The target is a DUF3892 domain-containing protein from Kribbella, possibly a single domain of it.

Target sequence: MSLASQSMVLVTAIRLANGHDDLDGVTTVRWEGNAGPEESSIGDLVVWIARSRGHAYLQWPSGQRGPRLQVANQRTRRSVRSGLTADGSDGLLSLPRF

Starting nanobody, numbered sequentially along the chain: DVQLVESGGGLVQPGGSLRLSCAASGDFSRNYIMGWYRQAPGKQRELVATILSSGSPIYADSVKGRFTISRDNAKNTVYLQMNSLRPEDTAVYYCNALIRIRVGIFEDYWGQGTLVTVSS

The predicted pose of the binder on its target:
């Protein structure tokens, strides 16, 4: 099913573009859906969060809910971030890779 | 550079229909997300409909069942078929394209808007 039918999702894993290890390199997220895990592009998350009132949270491998994902607006640019964790890195970068 | 040109707005009576078109021009060989937004006087701009890169449409609750968004990828054009129009649909309708400029970085482009007036 698609992100479009959801009001809230829990993001459990990320995909990074080849050669990237930073937040700007995230291309795809995995999130939990009714029929199992689903994947969405980061661009779809920008639109869904910023324009259609979508709510996304990280979910750690422990099962605990992490911080809420937000769309960052820097002048004319848009990107997704979850904010810093206790270790000073963005929580998205702490999720498993796929 | 990217330009968006809306067309199809006008004056219609309640219960009528209009079809909006938004043609995007420019050099982008990459995926982009297009959609329609509207702004009534004194109100904030709100999403009307968009097509995600997955192909799935999202509609505002107020337009579900009445409006249909579609896309012609060959023409870089998105359409909004608006049926059963109501006075509360009166607004300036804006086309938007969200375009990837780097892997995780996107930029909005907006059209100038087309006025839709639904009035007896």
């Amino acid at each position: 099913m698609s992100l479009a039918s959801q009001s809230m999702v829990l993001v459990t894993a990320i995909r990074l573009a080849n050669g990237h290890d930073d937040l700007d390199g995230v291309t795809t997220v995995r999130w939990e859906g009714n029929a199992g895990p689903e994947e969405s592009s980061i661009g779809d998350l920008v639109v869904w969060i910023a324009r259609s009132r979508g709510h996304a949270y990280l979910q750690w491998p422990s099962g605990q809910r992490g911080p809420r994902l937000q769309v960052a607006n820097q002048r004319t640019r848009r990107s997704v971030r979850s904010g810093l964790t206790a270790d000073g890195s963005d929580g998205l970068l702490s999720l498993p890779r796929f | 550079d990217v330009q968006l040109v809306e067309s199809g707005g006008g004056l219609v009576q309640p219960g009528g229909s209009l079809r909006l078109s938004c043609a995007a021009s420019g050099d982008f060989s990459r995926n982009y997300i297009m959609g329609w937004y509207r702004q009534a006087p004194g109100k904030q701009r709100e999403l009307v409909a968009t097509i995600l890169s997955s192909g799935s449409p999202i509609y505002a609750d107020s337009v579900k069942g009445r409006f249909t968004i579609s896309r012609d990828n060959a023409k870089n054009t998105v359409y909004l078929q608006m049926n059963s129009l109501r006075p509360e649909d009166t607004a300036v309708y804006y086309c938007n394209a969200l375009i990837r400029i780097r892997v995780g970085i996107f930029e909005d482009y907006w059209g100038q808007g087309t006025l839709v007036t639904v009035s007896s």

All structures and binding outcomes here were computed rather than measured.

## Trial 1: I105L

In the binder's CDR3, I105 rested against the target's D24 and R77. For the I105L variant, we'd expect binding to be stronger than the starting design's. Leucine kept R77 and let go of D24, while the binder's E107 gained a salt bridge to R77. That new charge pair may explain the gain, and I105L was carried forward.

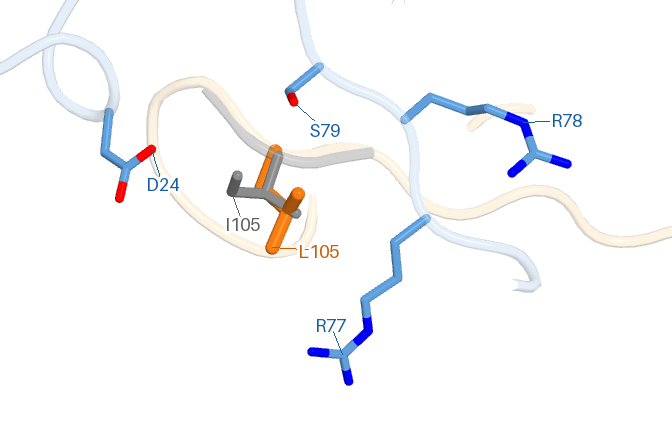
I105L near target D24, R77, R78 and S79, with the old side chain gray, the new one orange and target residues blue. Each close-up shows one of several predicted models, with close polar atoms joined by dashes; the text goes by what most predictions agree on, which may be fewer bonds.

## Trial 2: L52V

The binder's L52, in CDR2, lay against A4, D44 and V47 on the target's helices. Carrying L52V, the binder was predicted to attach far less firmly than the best design so far. No reliable pose emerged. Valine is shorter and branches closer to the backbone, so it probably could not fill the same space.

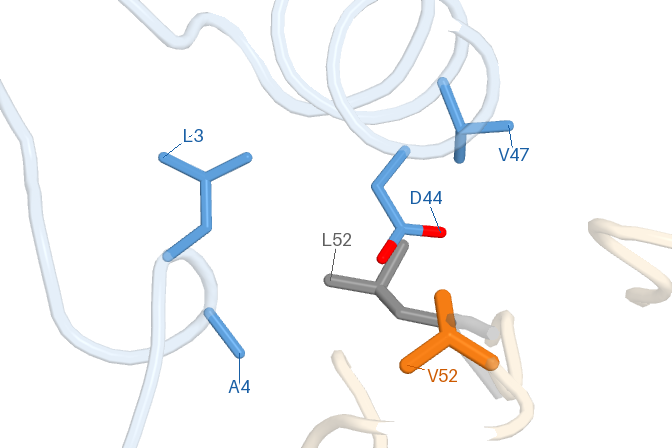
L52V overlaid on the earlier pose, with target L3, A4, D44 and V47.

## Trial 3: S56D, G104V and L105E

In CDR2, S56 hydrogen-bonded to the target's S2. In CDR3, G104 grazed target D24, V26, I42, R78 and S79, and L105 leaned on R77. With S56D, G104V and L105E, the prediction was a large regression, and the binder could not be placed with confidence. Valine may have crowded the space around 104, or glutamate been repelled by target D24, but these effects could not be separated.

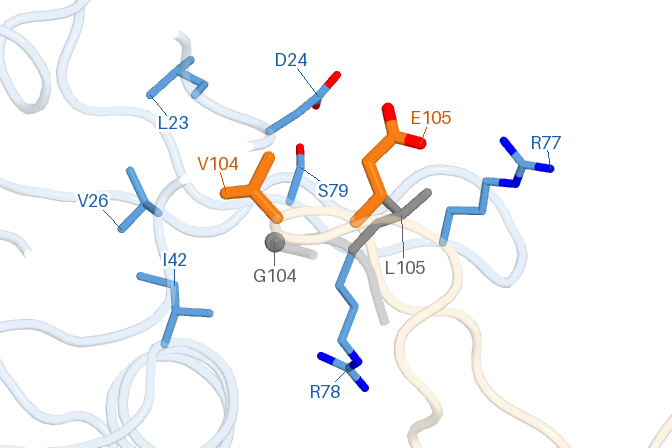
G104V and L105E among target L23, D24, V26, I42, R77, R78 and S79.

## Trial 4: S56D

Here S56D was tried alone, replacing the serine that bonded to target S2. The binder was predicted to perform like the best design so far. Aspartate kept the hydrogen bond and also pressed against S2, so either small polar side chain seemed to serve. This pointed to the CDR3 substitutions as the likelier trouble in trial 3. Serine was retained.

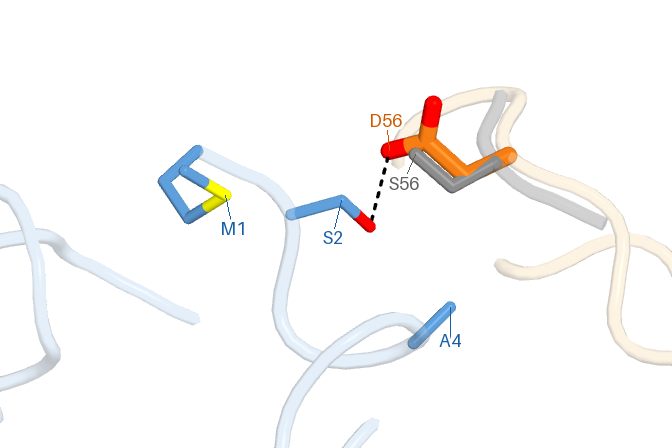
S56D beside target M1, S2 and A4.

## Trial 5: I101R, V103H and D108Q

Within CDR3, I101 contacted target R77, and V103 sat against A17 and G25. The binder's D108 formed salt bridges with target R51 and R78 and a backbone hydrogen bond with T76. The predicted effect of I101R, V103H and D108Q on affinity was severely detrimental, leaving no credible pose. Adding a positive charge and removing a negative one probably suited this arginine-rich surface poorly, though the bulkier histidine could also have contributed.

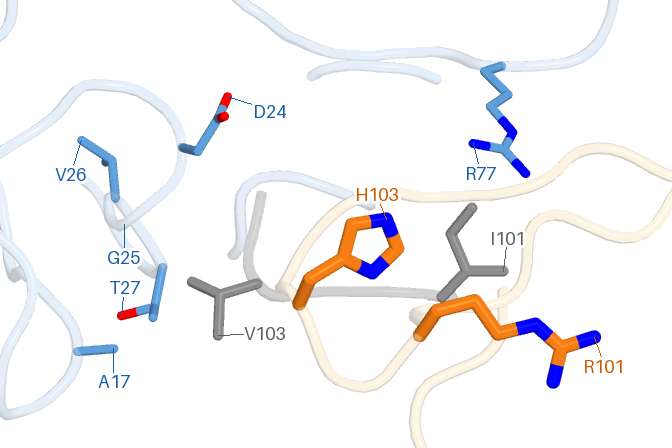
V103H and I101R overlaid on the earlier pose, with target A17, D24, G25, V26, T27 and R77.

## Trial 6: L98W, V103N and G104D

The CDR3 residue L98 touched target V46 and R78, V103 touched A17 and G25, and G104 only brushed the surface around D24. Introduced together, L98W, V103N and G104D gave a badly compromised predicted affinity. The model settled on no convincing arrangement. Tryptophan may have been too large, asparagine too polar, or aspartate too close to the target's own D24.

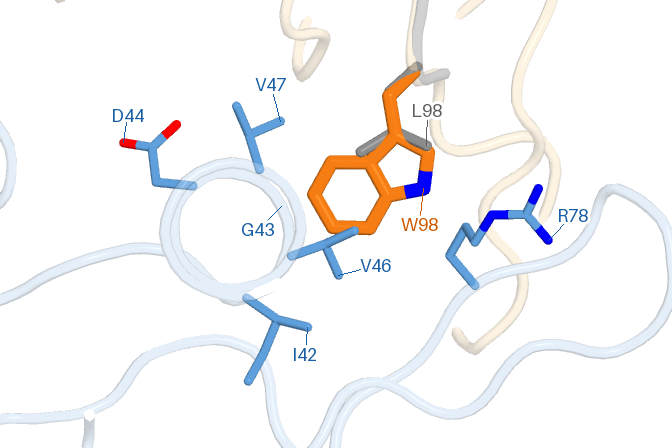
L98W overlaid on the earlier pose, with target I42, G43, D44, V46, V47 and R78.

## Trial 7: P57A, L98S and I101R

P57 in CDR2 scarcely reached target A4, whereas the binder's L98 lay on V46 and R78, and its I101 on R77. For the variant with P57A, L98S and I101R, we'd expect much weaker binding than for the best design so far. Its placement was uncertain. Serine would give up nonpolar contact, arginine would face a like charge, and losing proline might loosen CDR2; any of these could have been responsible.

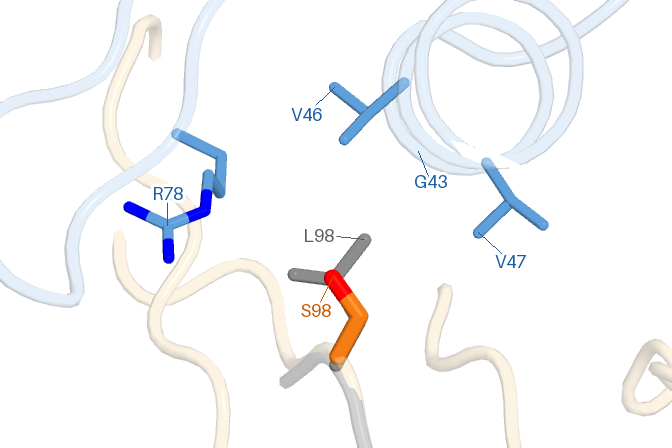
L98S overlaid on the earlier pose, with target G43, V46, V47 and R78.

## Trial 8: I58L

I58, in CDR2, sat against the target's A4 and S52. Carrying I58L, the binder was expected to attach much less firmly, and no trustworthy pose was found. The two side chains are equal in size and similarly nonpolar, so the position of the branch presumably mattered, either for the fit or for the shape of CDR2.

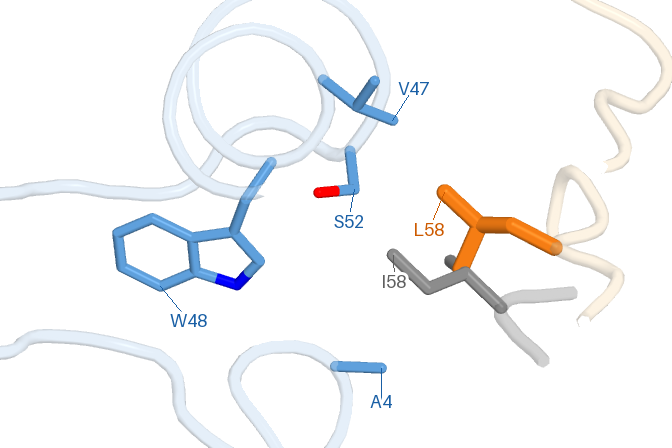
I58L near target A4, V47, W48 and S52.

## Trial 9: G104A

G104A added a methyl group where the binder's glycine had only skimmed target D24, V26, I42, R78 and S79. This was a predicted improvement on the best design so far. Alanine nestled against D24 and made a backbone-to-backbone hydrogen bond with it. The methyl probably filled a small gap and steadied the loop, without the bulk of valine or the charge of aspartate. G104A was carried forward alongside I105L.

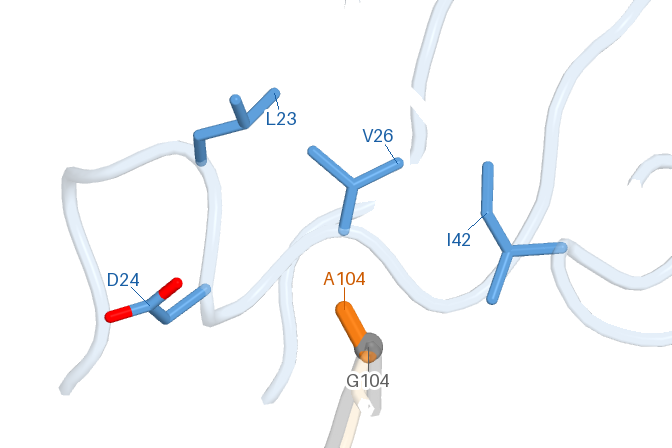
G104A with target L23, D24, V26 and I42.

## Trial 10: R102Y

R102, in CDR3, had no persistent contact with the target. With R102Y, the binder was predicted to underperform the best design so far. The tyrosine did reach the target, lying against H20 and D24, so the contacts alone did not explain the loss. Accommodating the ring may have disturbed the neighbouring CDR3 residues.

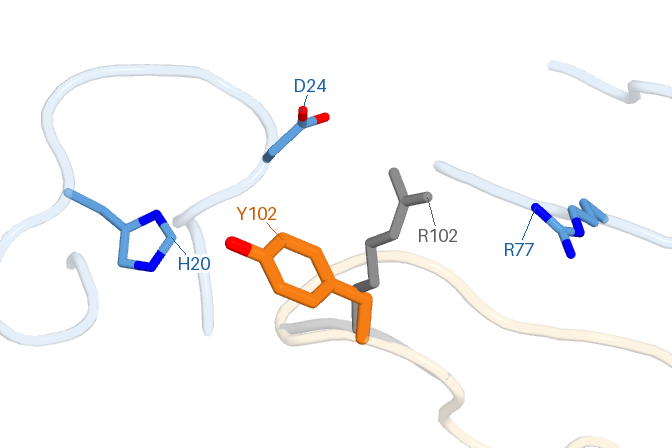
R102Y near target H20, D24 and R77.

## Trial 11: S29F, V103P and F106W

S29 in CDR1 made no lasting target contact, and V103 in CDR3 met target A17 and G25. The binder's F106 covered target I42, G43 and V46 while pairing its backbone with R78. The expected effect of S29F, V103P and F106W on affinity was strongly detrimental, with no dependable pose. Proline could have distorted CDR3, but this trial could not distinguish that from the effects of the two aromatic substitutions.

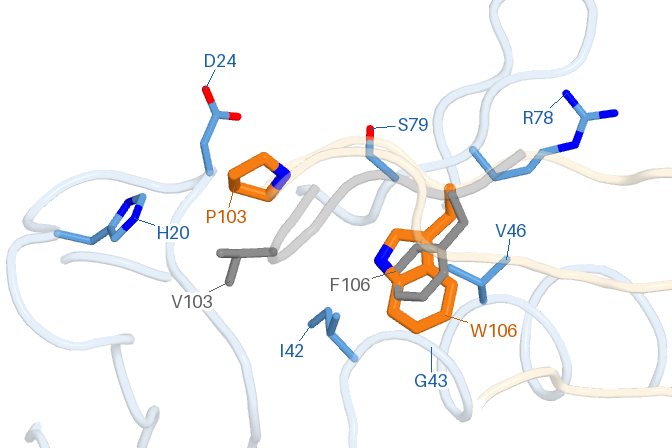
F106W and V103P overlaid on the earlier pose, with target H20, D24, I42, G43, V46, R78 and S79.

## Trial 12: D108W

The binder's D108 bridged target R51 and R78, with its backbone bonded to T76. Introduced alone, D108W left the predicted affinity sharply reduced and the pose unresolved. Tryptophan cannot form those salt bridges and needs much more room. A need for negative charge here would also fit the result with glutamine in trial 5.

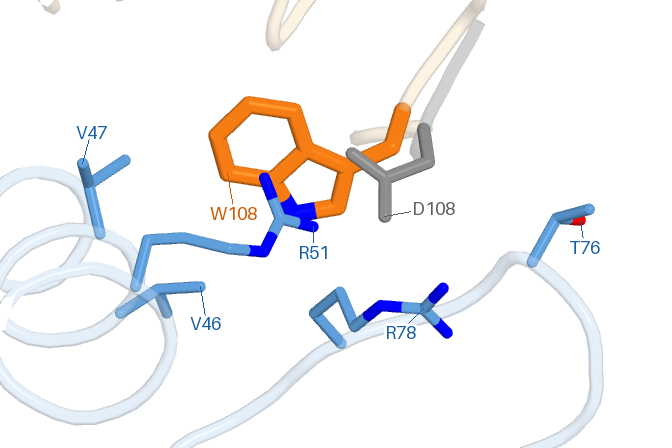
D108W overlaid on the earlier pose, with target V46, V47, R51, T76 and R78.

## Trial 13: S53T

S53 in CDR2 hydrogen-bonded to target S41 and D44, and also engaged D44 through its backbone. For the S53T variant, we'd expect binding on par with the best design so far. Threonine preserved these bonds and added some packing against D44. The shared hydroxyl seemed to be what counted, and serine stayed.

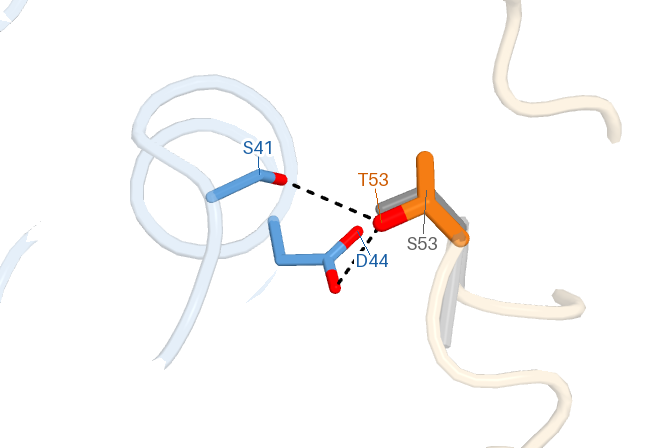
S53T beside target S41 and D44.

## Trial 14: A104H

The binder's A104 sat against target D24 and bonded to its backbone. Carrying A104H, the binder was predicted to hold the target far less firmly. No well-defined complex resulted. The space that accepted a methyl was probably too tight for a ring, consistent with the poor predictions for the combinations containing valine or aspartate here.

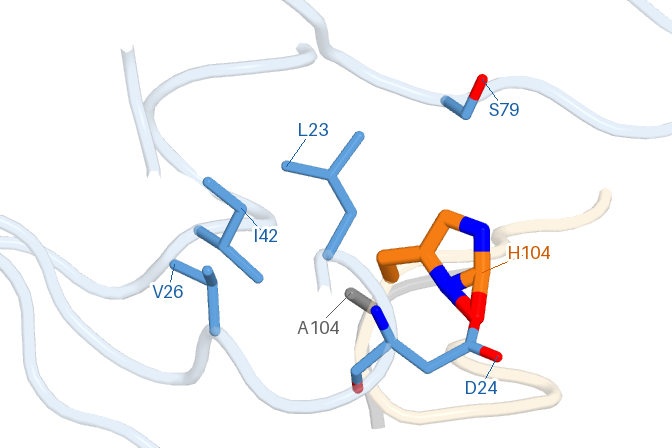
A104H among target L23, D24, V26, I42 and S79.

## Trial 15: R102S, L105I and F106W

In CDR3, R102 had no stable target partner, L105 touched target R77, and F106 lay over I42, G43 and V46 with a backbone bond to R78. Together, R102S, L105I and F106W were a predicted improvement on the best design so far, and all were kept.

S102 stayed clear of the target, and the restored I105 still met R77. W106 retained I42, G43 and the R78 bond, though not V46, while the binder's L98 gained contact with G43. A104 lost its backbone bond to D24, and E107 traded its salt bridge with R77 for packing. The larger ring may have fitted better, or removing a positive charge near R77 may have helped, but no substitution could be credited alone. Tryptophan's presence here made S29F or V103P the likelier problem in trial 11.

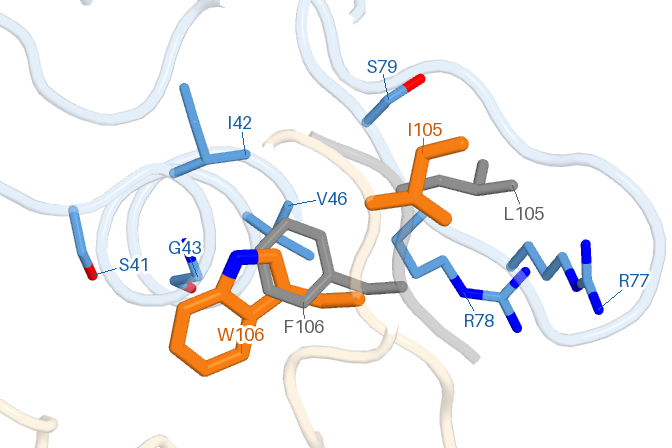
F106W and L105I with target S41, I42, G43, V46, R77, R78 and S79.

## Trial 16: W106Q

The binder's W106 lay on target I42 and G43, its backbone paired with R78. With W106Q, the binder was predicted to fall far short of the best design so far and had no clear pose. Glycine leaves the target's helix surface open to a flat ring, which phenylalanine and tryptophan both offer. Polar, flexible glutamine probably could not cover that patch.

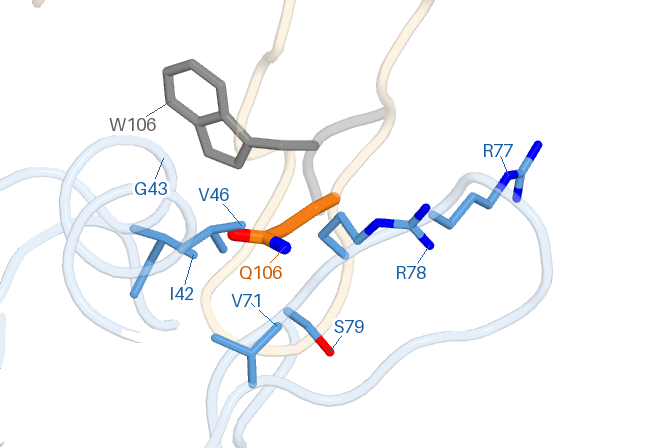
W106Q overlaid on the earlier pose, with target I42, G43, V46, V71, R77, R78 and S79.

## Trial 17: I101L

I101 in CDR3 rested on the target's R77. The predicted effect of I101L on affinity was strongly detrimental. Leucine still touched R77, so the contacts offered no explanation. Isoleucine's branching near the backbone may have helped hold the loop in shape.

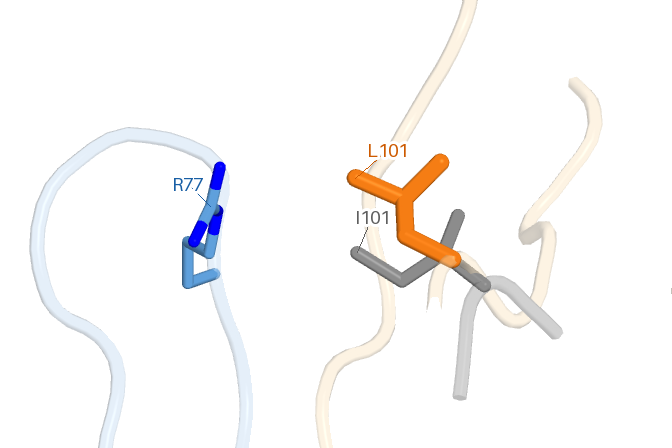
I101L beside target R77.

## What the target favors

The best design overall came from trial 15 and differed from the start by R102S, G104A and F106W. Its predicted binding was far better than the starting design's, and its interface was modelled with confidence.

Final sequence: DVQLVESGGGLVQPGGSLRLSCAASGDFSRNYIMGWYRQAPGKQRELVATILSSGSPIYADSVKGRFTISRDNAKNTVYLQMNSLRPEDTAVYYCNALIRISVAIWEDYWGQGTLVTVSS

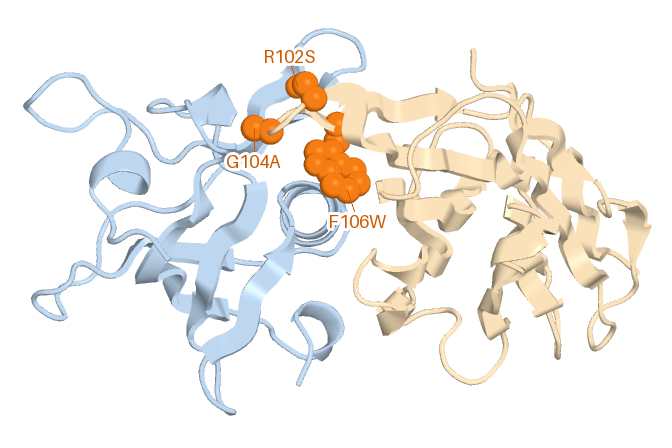
The final complex, with the target pale blue, the binder pale orange and side chains that differ from the start as orange spheres.

Over the target's helical surface, the predictions favor closely fitted nonpolar side chains on the binder: leucine at 52 against A4, D44 and V47, isoleucine at 58 against A4 and S52, and an aromatic ring at 106 over I42 and G43. The binder's I33, L98 and V103 supplied further packing, although I33 was never varied and the other two changed only in combinations. Beside target D24, alanine was the preferred residue at 104.

For the polar contacts, the predictions favor a hydroxyl at binder position 53 for target S41 and D44, serine or aspartate at 56 for S2, and aspartate at 108 for R51 and R78. CDR3 also paired its backbone with target T76 and R78, while the untested framework residues Y37 and D61 engaged R51 and R53, respectively. Near target R77, isoleucine was preferred at 101, and either isoleucine or leucine served at 105.

The predictions argue against bulk at 104, tyrosine at 102, and losing the ring at 106 or the acid at 108. Less directly, they discourage added positive charge near target R77. Even conservative substitutions deserve caution at 52, 58 and 101, where small changes in shape brought large predicted losses.